# A minibinder against a gamma-glutamylcyclotransferase family protein

The target was a gamma-glutamylcyclotransferase family protein from commelinids.

Target sequence: MDRALVFVYGTLKRDFPNYGLIEDLIRSGDASFVAAARTAARLPLVVGPWGVPFLLPIPGSGQRVSGEIFAVSARGLTRIDDLEGTRRGHYERLPVAVIPSSGGGDEDDVAEAVEAEAYYAHRSYAAELWRRIGERGFEAYSEKEARGYVKRKDRPQDTTFLDHIRIFVSFPPQN

Starting minibinder: MERFLSKEEIFEKLKELARAIQGKDRREKERIFREYRRELRRFAKGEEVDNFMELFYQFHVKQ

Here is the predicted structure of the unmutated complex.
Amino acid sequence: MDRALVFVYGTLKRDFPNYGLIEDLIRSGDASFVAAARTAARLPLVVGPWGVPFLLPIPGSGQRVSGEIFAVSARGLTRIDDLEGTRRGHYERLPVAVIPSSGGGDEDDVAEAVEAEAYYAHRSYAAELWRRIGERGFEAYSEKEARGYVKRKDRPQDTTFLDHIRIFVSFPPQN
Amino acid sequence: MERFLSKEEIFEKLKELARAIQGKDRREKERIFREYRRELRRFAKGEEVDNFMELFYQFHVKQ
Repeated sequence: MDRALVFVYGTLKRDFPNYGLIEDLIRSGDASFVAAARTAARLPLVVGPWGVPFLLPIPGSGQRVSGEIFAVSARGLTRIDDLEGTRRGHYERLPVAVIPSSGGGDEDDVAEAVEAEAYYAHRSYAAELWRRIGERGFEAYSEKEARGYVKRKDRPQDTTFLDHIRIFVSFPPQN
Repeated sequence: MERFLSKEEIFEKLKELARAIQGKDRREKERIFREYRRELRRFAKGEEVDNFMELFYQFHVKQ
């Protein structure tokens, strides 16, 4: 079966809180690690409520974002889409150009970009989230940021993810 | 008489609260939050109001 390239930049990275899903997929033959990589263009990477990382679909803002590429089967994509809530409007899986690292450092900047997909913050709230954060993005979602991550099961269950986002981004008030 | 507020009505109330706590230190934010929650509960009912107020507290007051 054909495999898609997925660029993960947040909690799905190796040694990060949700990597267990990727490990399960590797064990079942539905995923494999390809390379560390950085986005070819600048994109905003921010940390929102519950320490959740968000890549924003605003090319040209933010910084080049570090992450990892995995090759994922169609079945694996379904599992990741479910975690990322794409059908509920939490994230959108959209194209991203990324440059794999080779270990040569400076020479990696001339390597050809590859087309992958990433989970971006949904368009319904991404711009508000960017403004709320002060329009400054990270190069990477590091272990420091991940210490503040609250897993879904440990968040209030009687309100939705989108309720949490809306309350987070709507305050403090804008003029 | 008390009534249920829509999500939109709850959000408008939270905007009002956010303006009131703007620029305050944490102790003052907590005082304003508690007073506002008490006043709001005099005419609004339902678990949704309580849940949204708690999320506001976590994201904008407790910090």

All structures and effects on binding were computed rather than measured, with each outcome judged from the predicted interface.

## 1. F11Y, A18V and L55V

Versus the starting design, the first parent, this variant was predicted to bind far worse. In the parent, binder Phe11 lay against target Arg166 and Ile167, Ala18 against target Phe171, and Leu55 against target Thr159, His164 and Ile167. The replacements added a hydroxyl, enlarged one side chain and shortened another. The variant could not be placed reliably on the target, so the cause remained open.

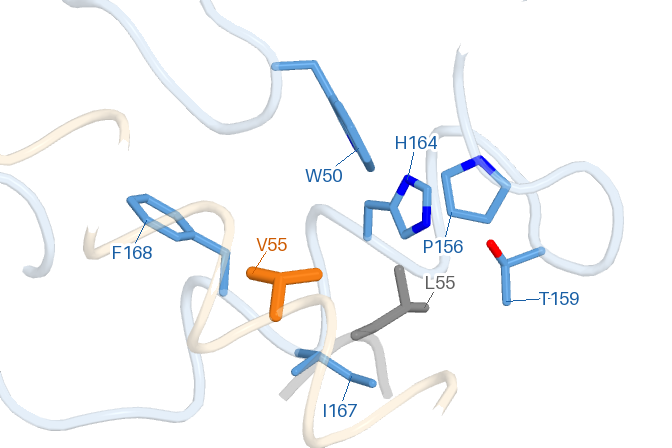
L55V, with the old side chain in gray, the new one in orange, and target residues including Thr159, His164 and Ile167 in blue. The close-ups each come from a single predicted structure, whose polar contacts are dashed; the discussion ignores those that don't recur across predictions.

## 2. K15R, Q22Y and N51R

Against the parent, this variant came out ahead on predicted binding and became the new parent. Binder Gln22 had made no lasting contact, whereas Tyr22 rested on target Phe171, Pro172 and Pro173, rings well suited to an aromatic partner. Binder Asn51 had only grazed the target, but Arg51 reached target Pro156 and Thr159 and formed a salt bridge with Asp158. These gains plausibly outweighed losses that included the contact of binder residue 15 with target Phe171.

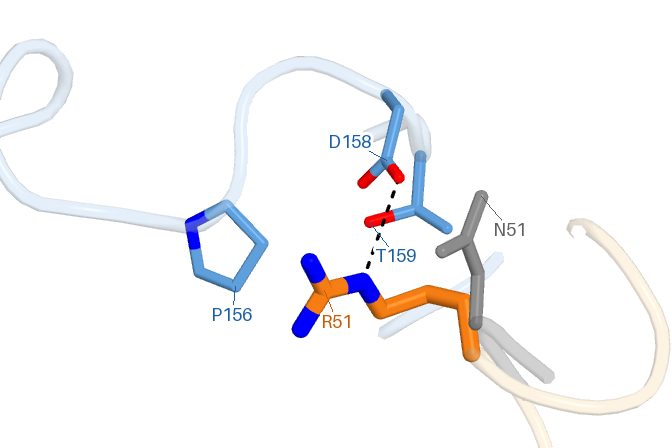
N51R beside target Pro156, Asp158 and Thr159.

## 3. K7N, L14Y and F52T

The computed effect of these replacements on binding was strongly unfavorable. Binder Lys7 had paired with target Asp163, Leu14 had touched target Ile167, and Phe52 had covered target Thr159, Asp163 and Ile167. No dependable complex emerged to distinguish among the lost charge, the added bulk and the missing ring.

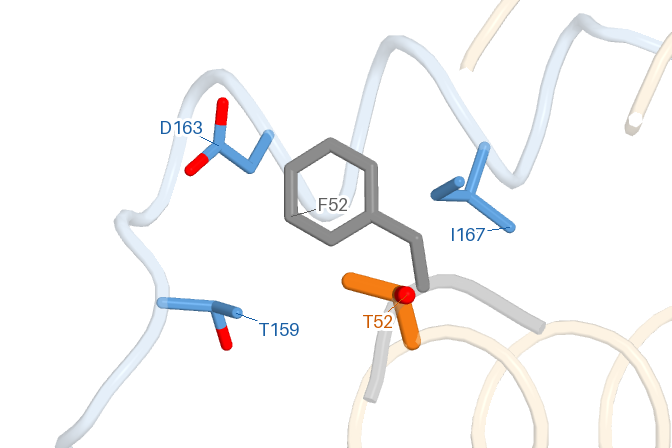
F52T beside target Thr159, Asp163 and Ile167.

## 4. E8D, F52I and H60L

This variant was expected to bind much more weakly than the parent. Binder Asp8 preserved the salt bridge to target Arg166, but Ile52 merely brushed target Ile167, giving up the broad coverage of phenylalanine. Binder Leu60 still met target Phe171, though it could not reproduce the hydrogen bonds from His60 to the target backbone at Ile167 and Phe168. Either loss could have mattered.

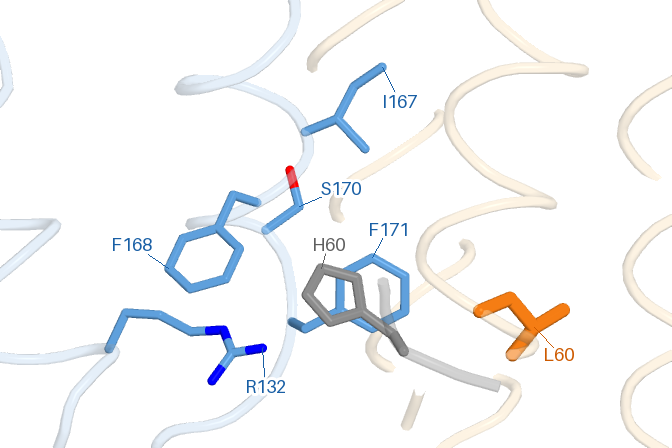
H60L near target Ile167, Phe168 and Phe171.

## 5. A18M, I21V and F52K

Following these replacements, the modelled binding was severely impaired, and no reliable arrangement was found. Binder Ala18 and Ile21 had touched target Pro173 and Phe171, respectively. Exchanging binder Phe52 for lysine would have brought a charge toward the nonpolar target Ile167, a plausible penalty that was not tested alone.

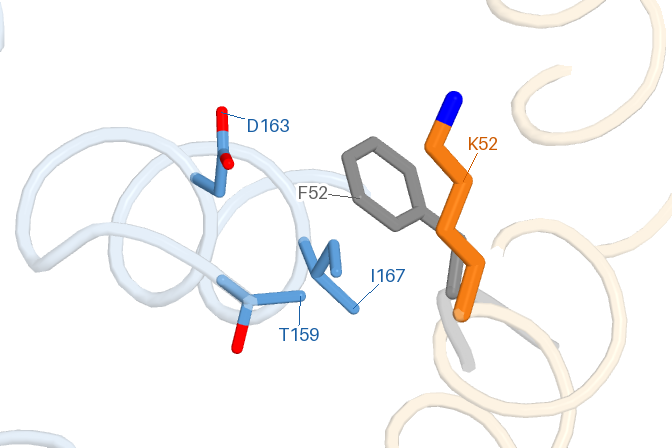
F52K, overlaid on the parent's pose, with target Thr159, Asp163 and Ile167.

## 6. E8D, K45N and L55V

The computed verdict was an improved binder, and all three replacements were carried forward. Binder Asp8 kept the salt bridge to target Arg166 with a shorter side chain, while residue 45 made no stable contact before or after. Binder Leu55 had met target Trp50, Thr159 and Ile167; Val55 met Pro156, His164 and Ile167. Binder Phe11 also gained contact with target Asp163, so the shorter side chains may have let the helices settle differently.

Since E8D and L55V were tolerated here, their companions became the likelier causes of the losses in variants 4 and 1, although variant 1 had a different parent.

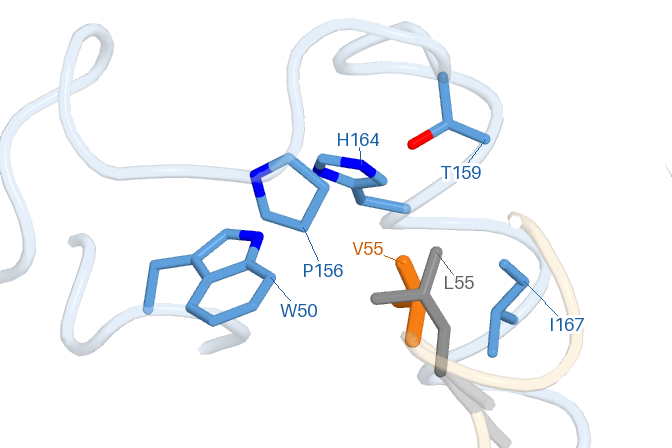
L55V among target Trp50, Pro156, Thr159, His164 and Ile167.

## 7. A18M, Q58Y and H60T

Relative to the new parent, this variant was predicted to bind far worse. Binder Met18 spread across target Ser170, Phe171 and Pro172, and Tyr58 made fuller contact with target Trp50 than glutamine had. However, binder Tyr22 lost target Phe171 and Pro173, and Thr60 lacked histidine's hydrogen bonds to the target backbone. Methionine may have gained its contacts by crowding its neighbor Tyr22.

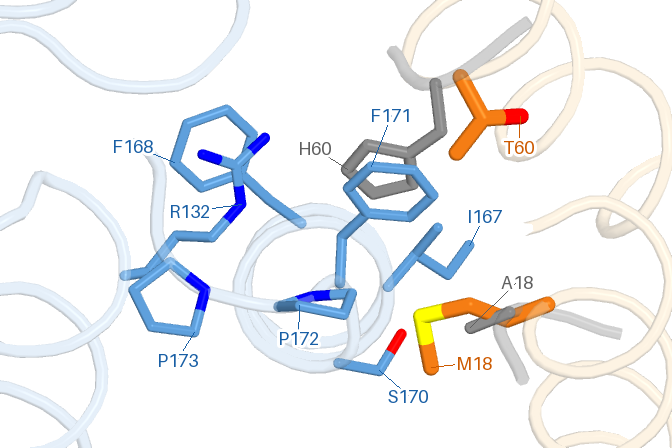
A18M and H60T near target Ile167, Phe168 and Ser170 through Pro173.

## 8. D8K, Y22Q and F56G

Against the parent, this variant lost heavily on predicted binding. Charge reversal at binder position 8 removed the salt bridge to target Arg166, and Gln22 abandoned the tyrosine's contacts with target Phe171, Pro172 and Pro173. Binder Gly56 scarcely reached target Ile167, where phenylalanine had rested, and may also have loosened its helix. Each replacement could have contributed.

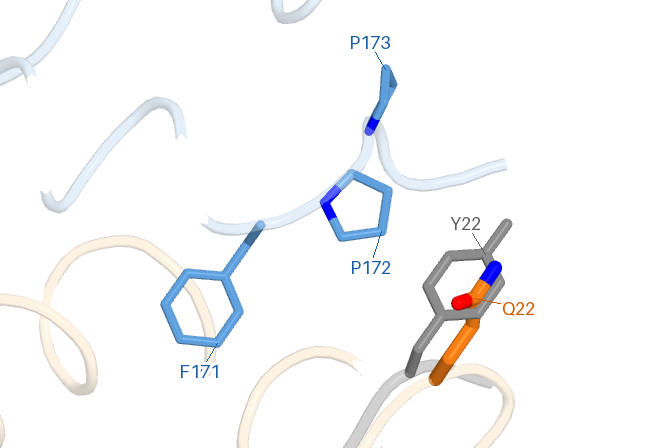
Y22Q beside target Phe171, Pro172 and Pro173.

## 9. A18G, R27A and Q58I

The predicted effect on binding was roughly neutral, and the parent was retained. Binder Gly18 gave up most of alanine's contact with target Phe171 and Pro173, while Ile58 settled against target Trp50, which glutamine had only skimmed. Binder residue 27 had no persistent target contact in either form. A loss and a gain may have cancelled, or both may have been unimportant.

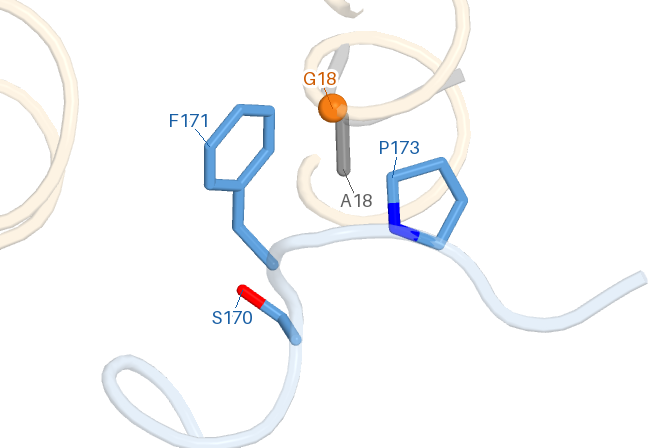
A18G beside target Ser170, Phe171 and Pro173.

## 10. D8Q, F56M and H60F

Compared with the parent, this variant was expected to hold the target much more weakly. Binder Gln8 exchanged the salt bridge with target Arg166 for a hydrogen bond. Binder Met56 still touched target Ile167, and Phe60 still touched target Phe168 and Phe171, but without histidine's backbone hydrogen bonds. Because packing largely survived, weaker polar pairing was a reasonable explanation.

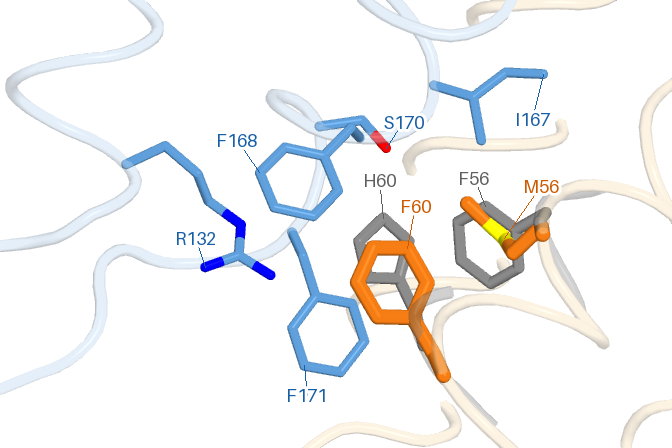
H60F and F56M near target Ile167, Phe168 and Phe171.

## 11. D8P, F56I and F59R

After these replacements, predicted binding fell sharply, and the binder had no well-defined position. Binder Phe59 had occupied a largely nonpolar patch formed by target Pro49, Trp50, His164, Ile167 and Phe168, probably a poor setting for arginine. Proline at binder position 8 also removed the partner of target Arg166, and Ile56 replaced a ring that had contacted target Ile167.

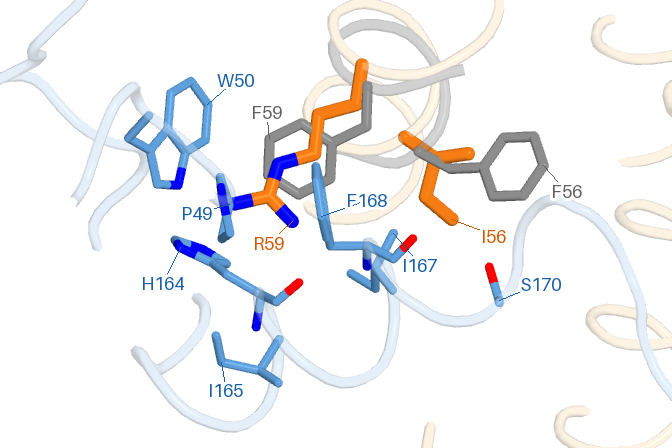
F59R and F56I, overlaid on the parent's pose, near target Pro49, Trp50, His164, Ile167 and Phe168.

## 12. E2S, Q58I and H60L

The prediction was an improved binder, which became the parent. Binder Ile58 turned glutamine's glancing contact into packing against target Trp50 and Pro156. Binder Leu60 lost histidine's hydrogen bonds but stayed on target Phe171, now joined there by binder Phe56 and Phe59. Binder residue 2 remained without a lasting contact.

Q58I had brought no net gain in variant 9, so the benefit may have come from the combined nonpolar surface. The hydrogen bonds of binder His60 were evidently dispensable here. That shifted suspicion toward F52I in variant 4, and suggested that losing those bonds did not alone explain variants 7 and 10.

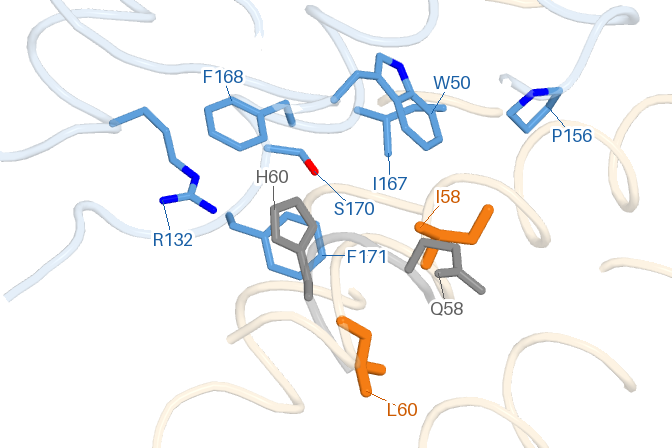
H60L and Q58I near target Trp50, Pro156, Phe168 and Phe171.

## 13. F11K, F52K and K62T

Versus this parent, the variant was predicted to bind far worse, and it yielded no trustworthy complex. Binder Phe11 and Phe52 had both covered target Asp163 and Ile167, whereas Lys62 had hardly reached target Trp50. Any attraction between the new lysines and the target aspartate apparently failed to make up for the missing rings.

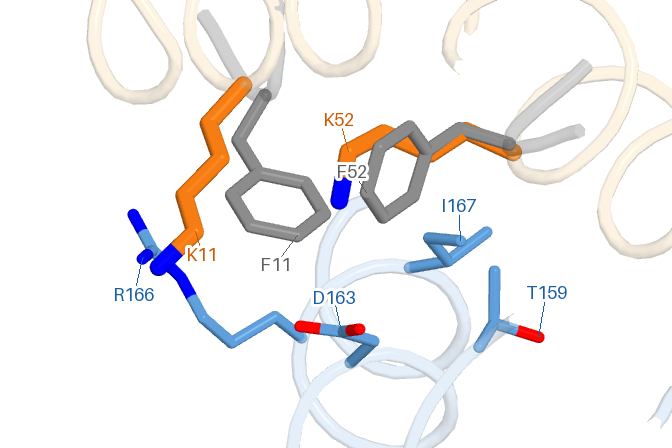
F11K and F52K, overlaid on the parent's pose, with target Thr159, Asp163, Arg166 and Ile167.

## 14. L14F, R51G and F59R

This variant fell far behind the parent on predicted binding and could not be positioned with confidence. The replacements enlarged binder Leu14 beside target Ile167 and removed the Arg51 side chain from target Asp158. They also substituted a charged residue for binder Phe59 again. The parallel with variant 11 supported a need for nonpolar packing there, without isolating it.

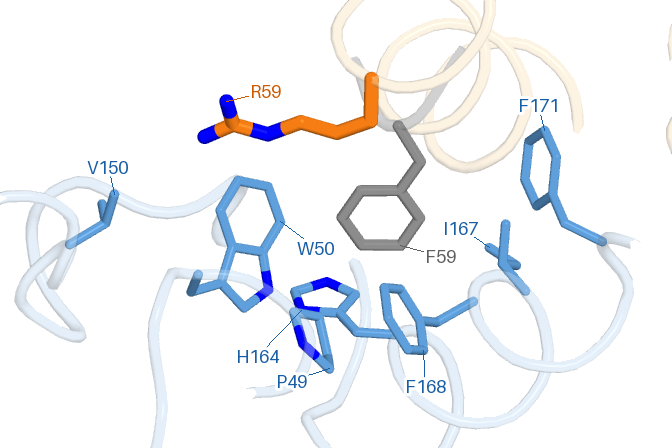
F59R, overlaid on the parent's pose, near target Pro49, Trp50, His164, Ile167, Phe168 and Phe171.

## 15. F11L, R15K and L60N

The modelled effect on binding was highly unfavorable. Binder Leu11 kept target Arg166 and Ile167 but lost Asp163, while Lys15 touched target Ser170 as arginine had. Binder Asn60 stayed on target Phe171 and gained a hydrogen bond to target Arg132, yet binder Phe59 and Gln63 lost contact with Phe171. The new bond seemingly did not compensate for thinner packing.

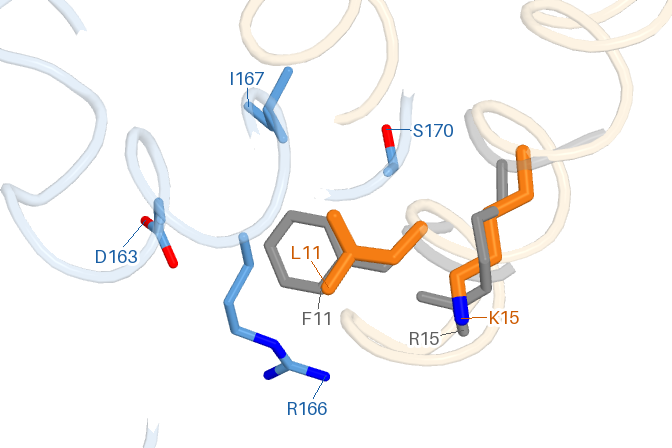
F11L and R15K beside target Asp163, Arg166, Ile167 and Ser170.

## 16. Y22L, F52D and F56W

This variant was expected to bind much less tightly than the parent, and its placement was uncertain. Binder Asp52 would have set a negative charge near target Asp163 while uncovering Ile167. The variant also removed the binder's Tyr22 ring from target Pro172 and enlarged binder residue 56 beside target Ile167 and Phe171, so repulsion was only one candidate cause.

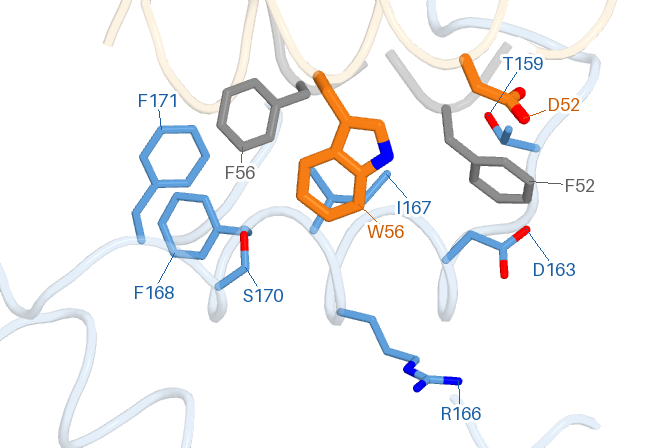
F56W and F52D, overlaid on the parent's pose, near target Thr159, Asp163, Ile167 and Phe171.

## The final design and the target's preferences

Variant 12 was the best design overall, with a confidently modelled interface and far better predicted binding than the start. It carried E2S, E8D, K15R, Q22Y, K45N, N51R, L55V, Q58I and H60L.

Final sequence: MSRFLSKDEIFEKLRELARAIYGKDRREKERIFREYRRELRRFANGEEVDRFMEVFYIFLVKQ

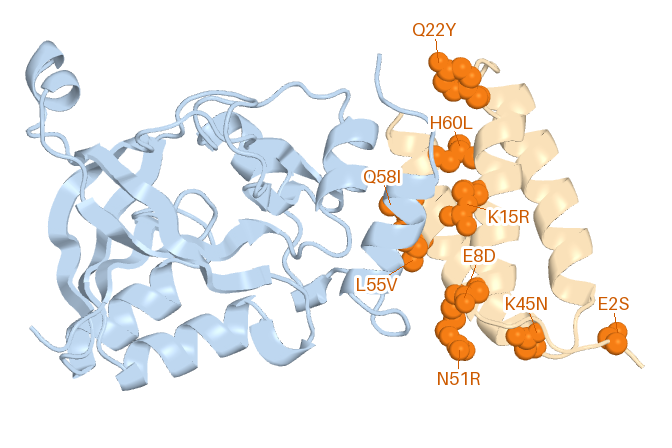
The final complex, with the target in pale blue, the binder in pale orange and side chains that differ from the start as orange spheres.

The predictions favored a nonpolar face, built from the binder's first and third helices, around target Ile167 and Phe171. Binder phenylalanines 11, 52, 56 and 59 formed its core. Around them, the preferred binder combined a compact valine at 55, isoleucine at 58 against target Trp50 and Pro156, leucine at 60 against target Phe171, and tyrosine at 22 against target Pro172. Complementary charges lined the edge: binder Lys7 paired with target Asp163, an acidic residue at binder position 8 paired with target Arg166, and binder Arg51 lay against target Asp158, although that salt bridge did not persist in the final model.

The predictions disfavored every variant that replaced a core phenylalanine, removed the negative charge at binder position 8 or enlarged binder Ala18. Threonine, phenylalanine and asparagine at binder position 60 likewise appeared only in much poorer variants. Because replacements always came in groups, these preferences were inferences from recurring patterns, which favored preserving the aromatic core and its flanking charges while extending nonpolar contact at the margins.